Researcher: The target is the HPF/RaiA family ribosome-associated protein from Geothrix.

Target sequence: MRIEVRSSGFTTSEALRAHLERRLGSAIARRADGILRLVVRMRDENGPRGGLDKRCRIEFELRGGPRQVVEAVAGDFYAAVDAASRRLGRAVDRALDRPLG

Starting minibinder: NNKNKLPFLNIEIPPGMSPRGFRLYLAYRVRYLDDFVEKNGGKLPTDEEYKEIQKIFKEKEEEFKKIP

In silico complex, binder last:
Amino acid sequence: MRIEVRSSGFTTSEALRAHLERRLGSAIARRADGILRLVVRMRDENGPRGGLDKRCRIEFELRGGPRQVVEAVAGDFYAAVDAASRRLGRAVDRALDRPLG
Amino acid sequence: NNKNKLPFLNIEIPPGMSPRGFRLYLAYRVRYLDDFVEKNGGKLPTDEEYKEIQKIFKEKEEEFKKIP
């Protein structure tokens, strides 16, 4: 399994990197052997206008399954990562708990 | 100038680590970071602290590679 995080339009920090590692890891650690690839893209959508403008988009590929996407937008990247990671955990659980037909 | 093209965070299964070993290694890393944040009053690591934590994680890889 490979986890890759990319960012655009803002200055990254090690604090944000640690938060990502915690939240992504917590969402998937129980299921990590069922995940082939996880790509996270973070983006500042609106810049100077503010508001709900920080996007965290997670594309993931499951072993033997299709590529899927979850995402969240929030007022700051920590909140966006929290929400997207929760959605990731639920999506991974649904997909891997689904009976193979 | 190319930092937007480079991975911000990249975690791969280390060579020689089994899928089960990697799952346990990820769980260890998360627990370590959660403990760090709790011990430091909810504060995330600074840049220097995170670099030291990554060195610790790198050293731990060999232990988790022993898991079949």

Modeller: All structures and binding outcomes here are predictions from modelled complexes, not measurements.

Researcher: What happens when the first round changes binder valine 30 to glutamate?

Modeller: It is predicted to bind more weakly, so the starting design remains the template. Val30 rests against the target's helical Gly25 and Ser26, whereas the variant has no reliable pose. That close fit may not accommodate a longer, charged side chain.

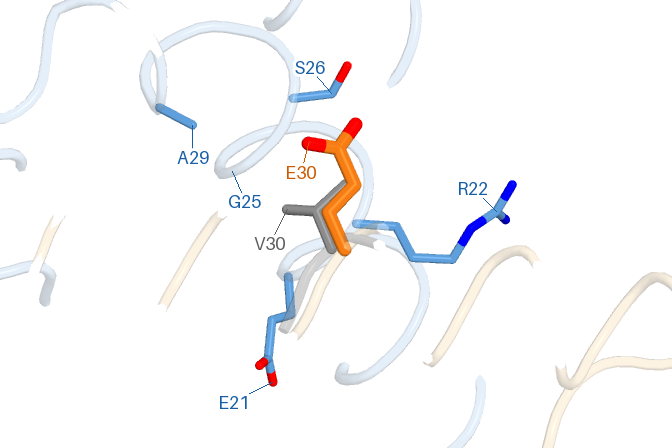
Valine 30 to glutamate, overlaid on the earlier pose near target Gly25 and Ser26, with the old side chain gray, the new orange and target residues blue. These views use one predicted model apiece and draw its polar contacts as dashes; the description keeps to bonds found in a majority of the models.

Researcher: And asparagine 10 to leucine, in the binder's strand?

Modeller: The predicted effect is positive, making this the template. Asn10 hydrogen-bonds to target Arg2. Leu10 instead pairs backbones with target Ile3 and nestles against Ile3, Val5, Arg17, Leu20 and Glu21. Burying a hydrophobic side chain between the target's strand and helix probably outweighs binder Leu9 losing its hold on target Val5 and Arg17.

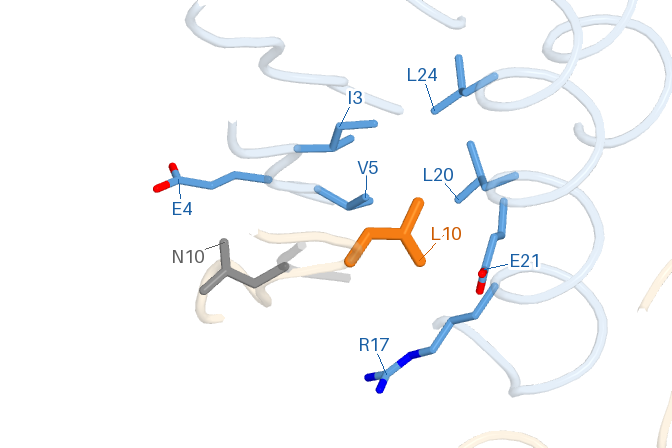
Asparagine 10 to leucine, with target Ile3, Val5, Arg17 and Leu20.

Researcher: How about valine 30 to glutamine with tyrosine 50 to isoleucine?

Modeller: The pair underperforms badly in silico and is dropped. No dependable pose emerges. In the template, binder Tyr50 covers target Glu14, Arg17 and Ala18 and hydrogen-bonds to Glu21. Losing that ring or crowding position 30 could each be responsible.

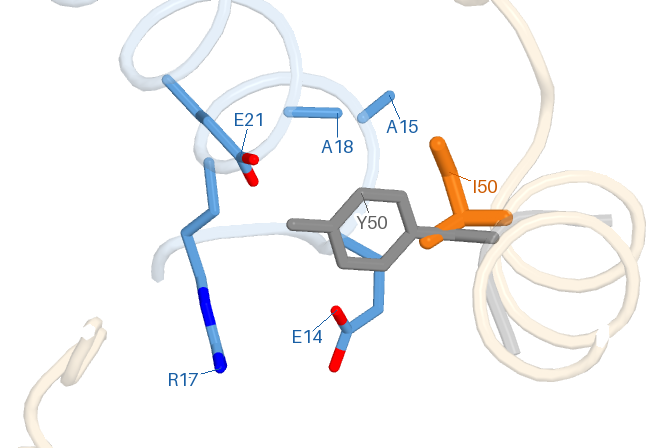
Tyrosine 50 to isoleucine, with target Glu14, Arg17, Ala18 and Glu21.

Researcher: What about leucine 44 to lysine, in a binder loop?

Modeller: It is predicted to bind worse, so leucine stays. Leu44 touches target Ala15, His19 and Tyr78, while lysine keeps only Tyr78. This patch seems to prefer a branched hydrophobic group to a flexible, charged one.

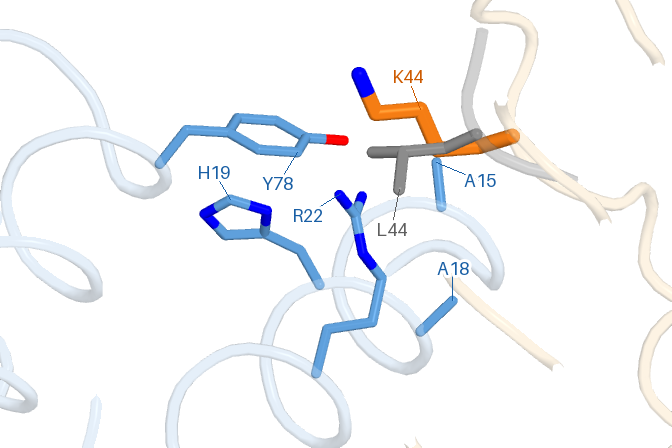
Leucine 44 to lysine, with target Ala15, His19 and Tyr78.

Researcher: Suppose we change leucine 6 to asparagine and leucine 9 to valine.

Modeller: This variant outperforms the template in silico and replaces it. In the binder's loop, Leu6 only grazes target Val5, whereas Asn6 lies against target Ser7 and hydrogen-bonds to its backbone. Val9 touches target Arg2 as Leu9 does, and valine generally suits strands. Binder Lys3 also gains a backbone hydrogen bond to target Arg17. This round cannot divide the credit.

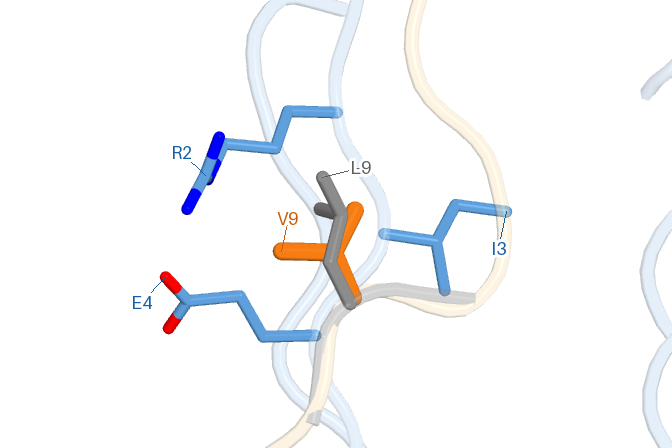
Leucine 9 to valine, with target Arg2, Ile3 and Glu4.

Researcher: What does isoleucine 13 to glutamine do, just past the binder's strand?

Modeller: The design is predicted to bind more tightly and becomes the template. Both residues pair backbones with target Met1, but glutamine's amide adds a hydrogen bond to that backbone. This plausibly secures the strand's end, although the bond from binder Lys3 to target Arg17 disappears.

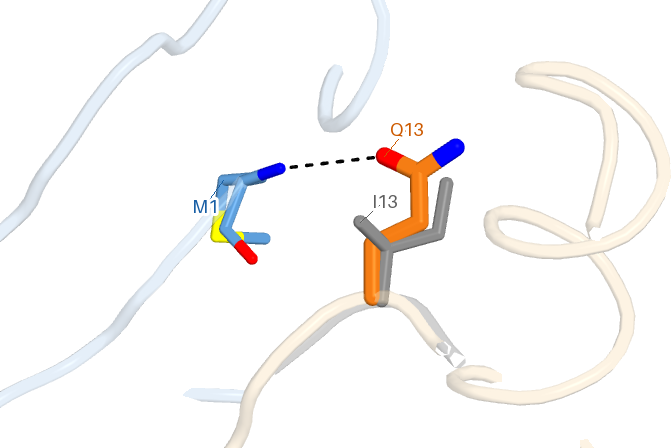
Isoleucine 13 to glutamine, with target Met1.

Researcher: And tyrosine 50 to phenylalanine, in the binder's second helix?

Modeller: Predicted binding is about the same, and tyrosine stays. The ring still covers target Glu14, Arg17 and Ala18, while the hydrogen bonds from binder Tyr50 and Gln54 to target Glu21 vanish. The ring apparently matters more than the hydroxyl.

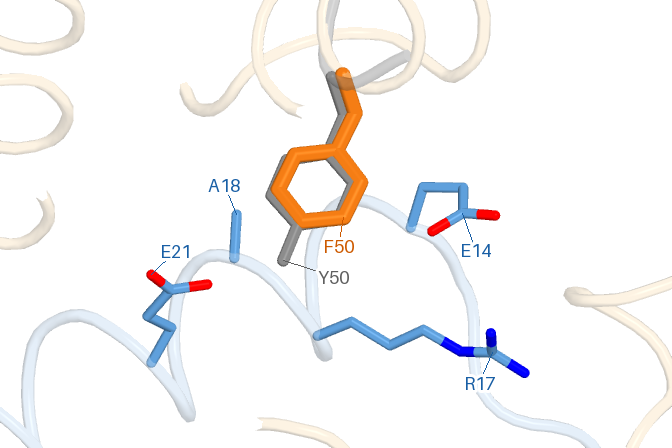
Tyrosine 50 to phenylalanine, with target Glu14, Arg17, Ala18 and Glu21.

Researcher: How does leucine 33 to phenylalanine fare, in the first helix?

Modeller: It is level with the template by the score, so it is not adopted. Leucine lies against target Glu21 and Arg22, and phenylalanine also reaches Ala18. There seems to be room for the ring but little reward.

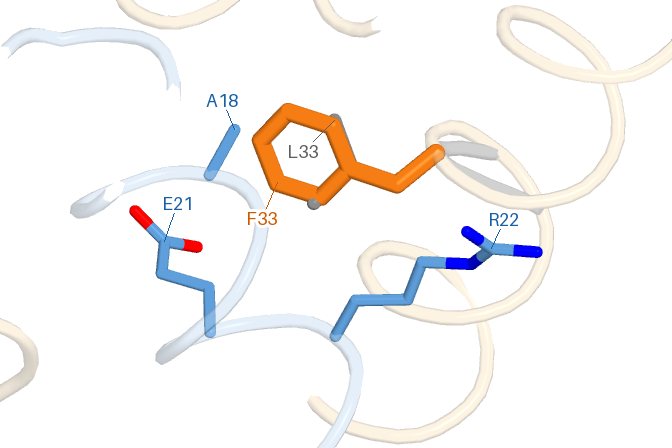
Leucine 33 to phenylalanine, with target Ala18, Glu21 and Arg22.

Researcher: What about asparagine 6 to glutamate?

Modeller: The predicted effect is negative, and asparagine is kept. Glu6 loses the contact with target Ser7 and finds no lasting replacement. Asparagine's short amide can donate a hydrogen bond to the backbone, which a longer carboxylate cannot, and that may explain the difference.

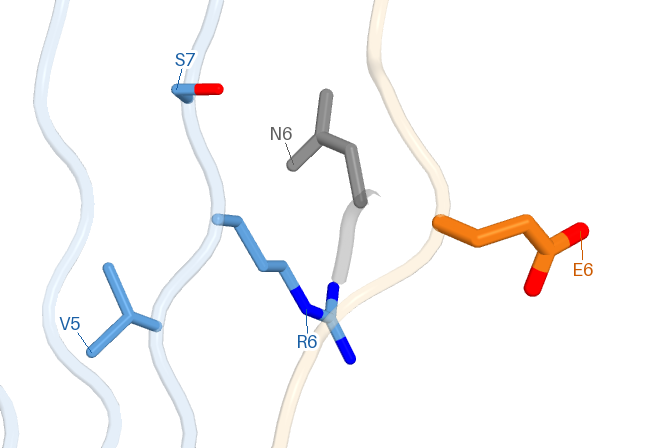
Asparagine 6 to glutamate, with target Val5, Arg6 and Ser7.

Researcher: And asparagine 6 to arginine with valine 37 to leucine?

Modeller: Together they are inferior by the score, and neither is retained. The binder's new arginine fails to settle on the target, giving up Ser7. Leu37, in the first helix, touches target Arg22 as valine does, while binder Tyr50 loses its bond to target Glu21. Position 6 is a plausible cause, though it is not isolated here.

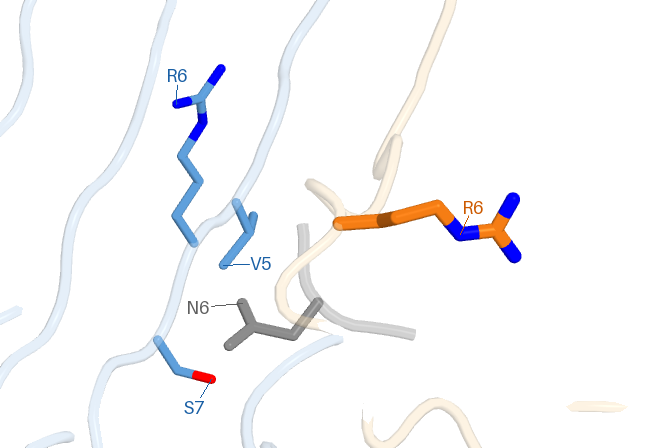
Asparagine 6 to arginine, with target Val5, Arg6 and Ser7.

Researcher: Suppose we change asparagine 6 to phenylalanine and leucine 10 to asparagine.

Modeller: That is predicted to bind far more weakly, so the template stands. The pose is too uncertain to read new contacts from. The pair removes both the amide that bonds to target Ser7 and the leucine beside target Val5 and Leu20, so both losses may contribute.

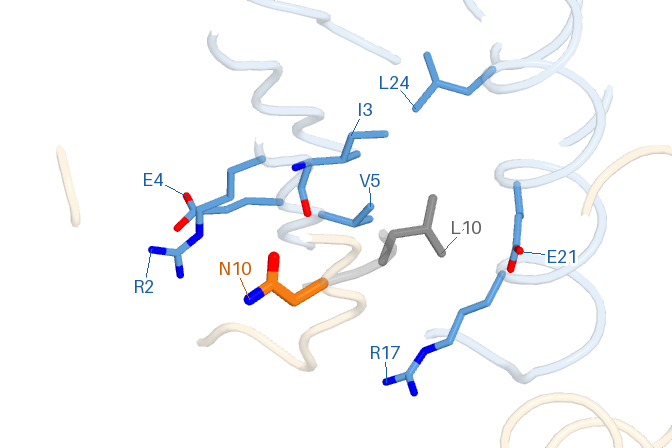
Leucine 10 to asparagine, with target Ile3, Val5 and Arg17.

Researcher: What about lysine 3 to leucine, near the binder's N-terminus?

Modeller: The predicted effect is neutral, and lysine remains. Neither residue stays in contact with the target, which probably explains the indifference.

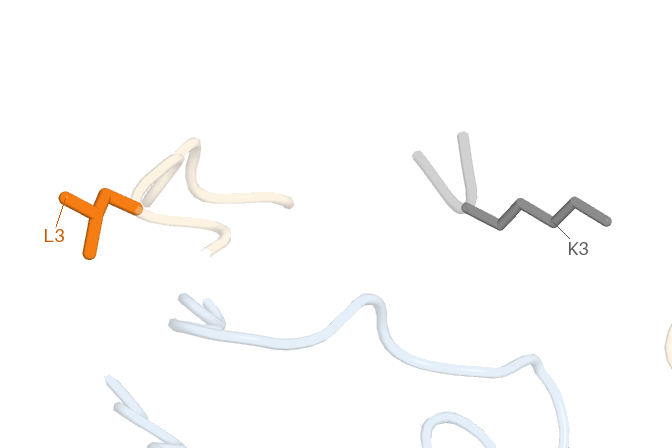
Lysine 3 to leucine, with the old binder overlaid on the new pose and no target residue close enough to draw.

Researcher: And lysine 3 to alanine with leucine 26 to histidine?

Modeller: This pair is predicted to bind much worse and is discarded. Position 3 still has no steady partner. In the first helix, Leu26 sits against target Gly25 and Ala29, whereas histidine touches Ile28 instead. Binder Phe22, Arg23 and Gln54 also lose contacts with target Ala32, Arg30 and Glu21, respectively. The polar ring is the likelier cause, perhaps fitting poorly over those small residues, but it is not tested alone.

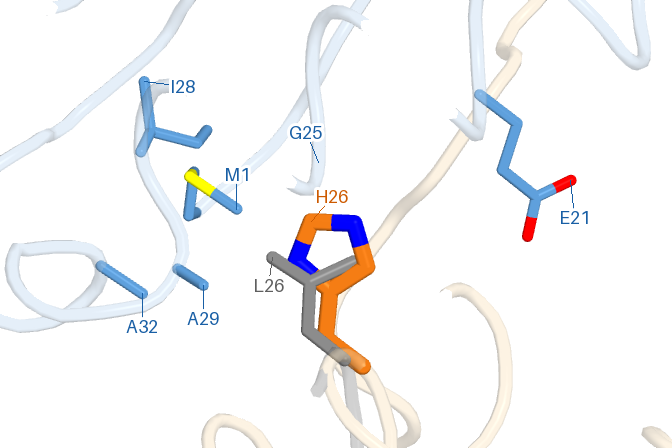
Leucine 26 to histidine, with target Gly25, Ile28 and Ala29.

Researcher: How about leucine 10 to alanine with tyrosine 50 to aspartate?

Modeller: The variant is far inferior by the score, leaving the template unchanged. Ala10 keeps its hold on target Ile3 but cannot reach Val5, Arg17 or Leu20. Asp50 forms a salt bridge with target Arg17, yet gives up Ala18 and Glu21 and sits near the like-charged Glu14. Binder Arg29 also approaches target Arg17. Lost packing and repulsion together probably overwhelm the new bridge.

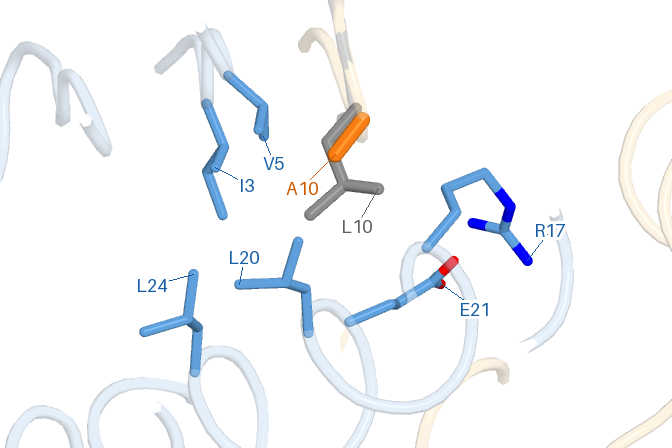
Leucine 10 to alanine, with target Ile3, Val5, Arg17 and Leu20.

Researcher: What does proline 7 to glutamate do, just before the binder's strand?

Modeller: Predicted binding is essentially unchanged, so proline stays. Both touch target Arg6. Glutamate adds a salt bridge to it, and binder Asn6 gains backbone pairing with target Ser7. The contacts do not explain why this brings no gain.

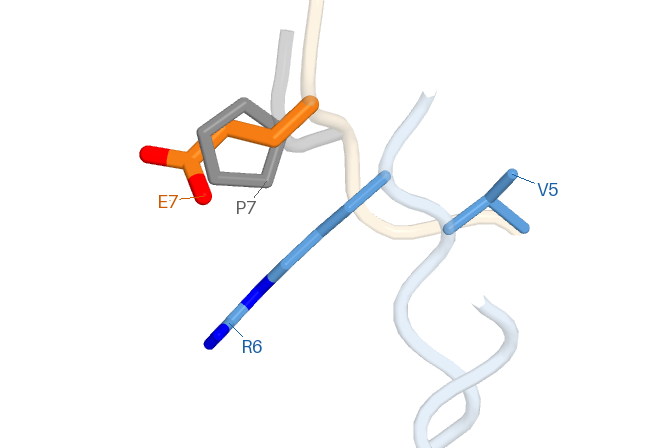
Proline 7 to glutamate, with target Val5 and Arg6.

Researcher: And glutamate 12 to leucine with phenylalanine 22 to tyrosine?

Modeller: The combination underperforms by a wide margin in silico and is set aside. In the strand, Leu12 still touches target Arg2 but cannot form glutamate's salt bridge. In the first helix, Tyr22 keeps target Met1 but loses Ala32, perhaps because its hydroxyl suits that nonpolar spot poorly. Either substitution could contribute.

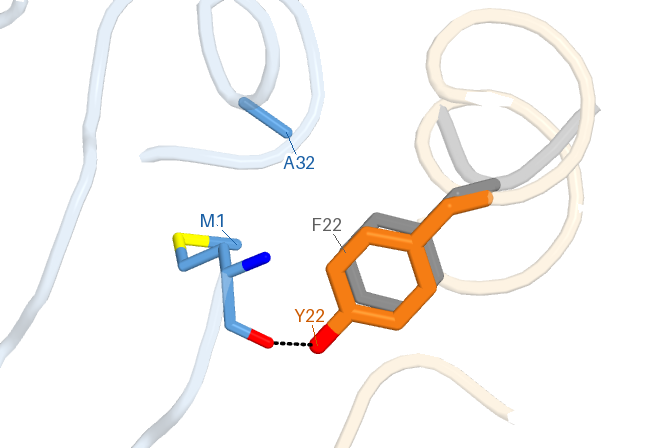
Phenylalanine 22 to tyrosine, with target Met1 and Ala32.

Researcher: What about glutamate 12 to tryptophan alone?

Modeller: It is predicted to bind more weakly, and glutamate is retained. Tryptophan lies against target Arg2 without a salt bridge, as leucine does. This suggests that the position needs negative charge more than bulk.

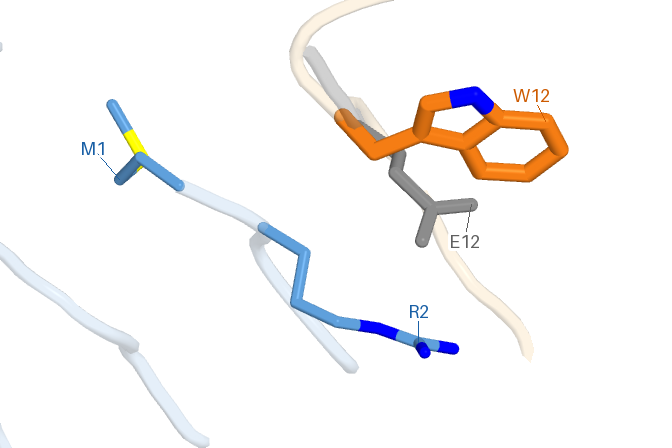
Glutamate 12 to tryptophan, with target Met1 and Arg2.

Researcher: And valine 37 to isoleucine?

Modeller: It performs much like the template in silico, so valine stays. Both contact target Arg22, and binder Asp34 now packs against that arginine too. The extra methyl group appears to add little.

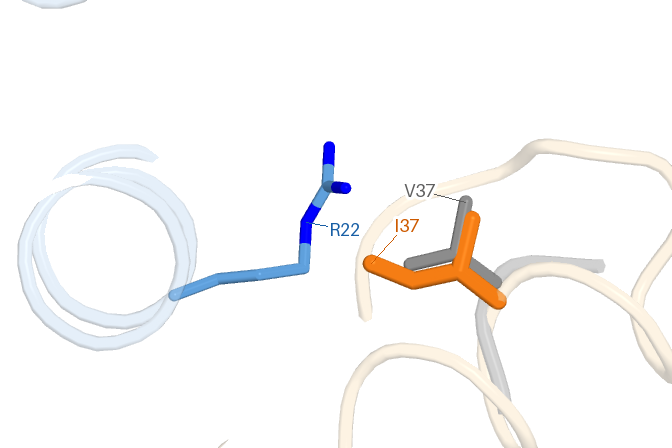
Valine 37 to isoleucine, with target Arg22.

Researcher: Which design is best overall?

Modeller: The template from round six, which is predicted to bind far better than the start and has a confidently modelled interface. It carries leucine 6 to asparagine, leucine 9 to valine, asparagine 10 to leucine and isoleucine 13 to glutamine.

Final sequence: NNKNKNPFVLIEQPPGMSPRGFRLYLAYRVRYLDDFVEKNGGKLPTDEEYKEIQKIFKEKEEEFKKIP

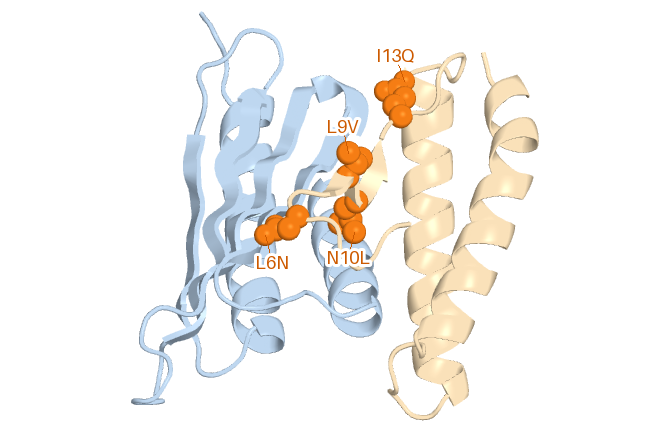
The final complex, with the target pale blue, the binder pale orange and side chains that differ from the start as orange spheres.

Researcher: What does this target want from a binder?

Modeller: The predictions favor a strand that pairs with the target's Met1 to Val5 stretch through binder Phe8, Leu10, Ile11 and Gln13. They favor a sizeable hydrophobic residue at 10, between the target's strand and helix, and an acid at 12 facing target Arg2. At the strand's ends, the amides of Asn6 and Gln13 supply hydrogen bonds to the target's backbone.

Along the target's helix, they favor nonpolar packing: binder Leu26 and Val30 around target Gly25, Leu44 against target Ala15, His19 and Tyr78, and an aromatic ring at 50 over target Ala18. Binder Phe22 also seems worth keeping, though the evidence at 22 and 26 comes only from paired substitutions. Binder Arg23, Arg29 and Asp34 make modelled salt bridges whose value is untested. Positions 3, 7, 33 and 37 tolerate some change without predicted gain.

The predictions argue against long or bulky residues at 6, small or polar ones at 10, removing the charge at 12, and putting charge at 30 or 44.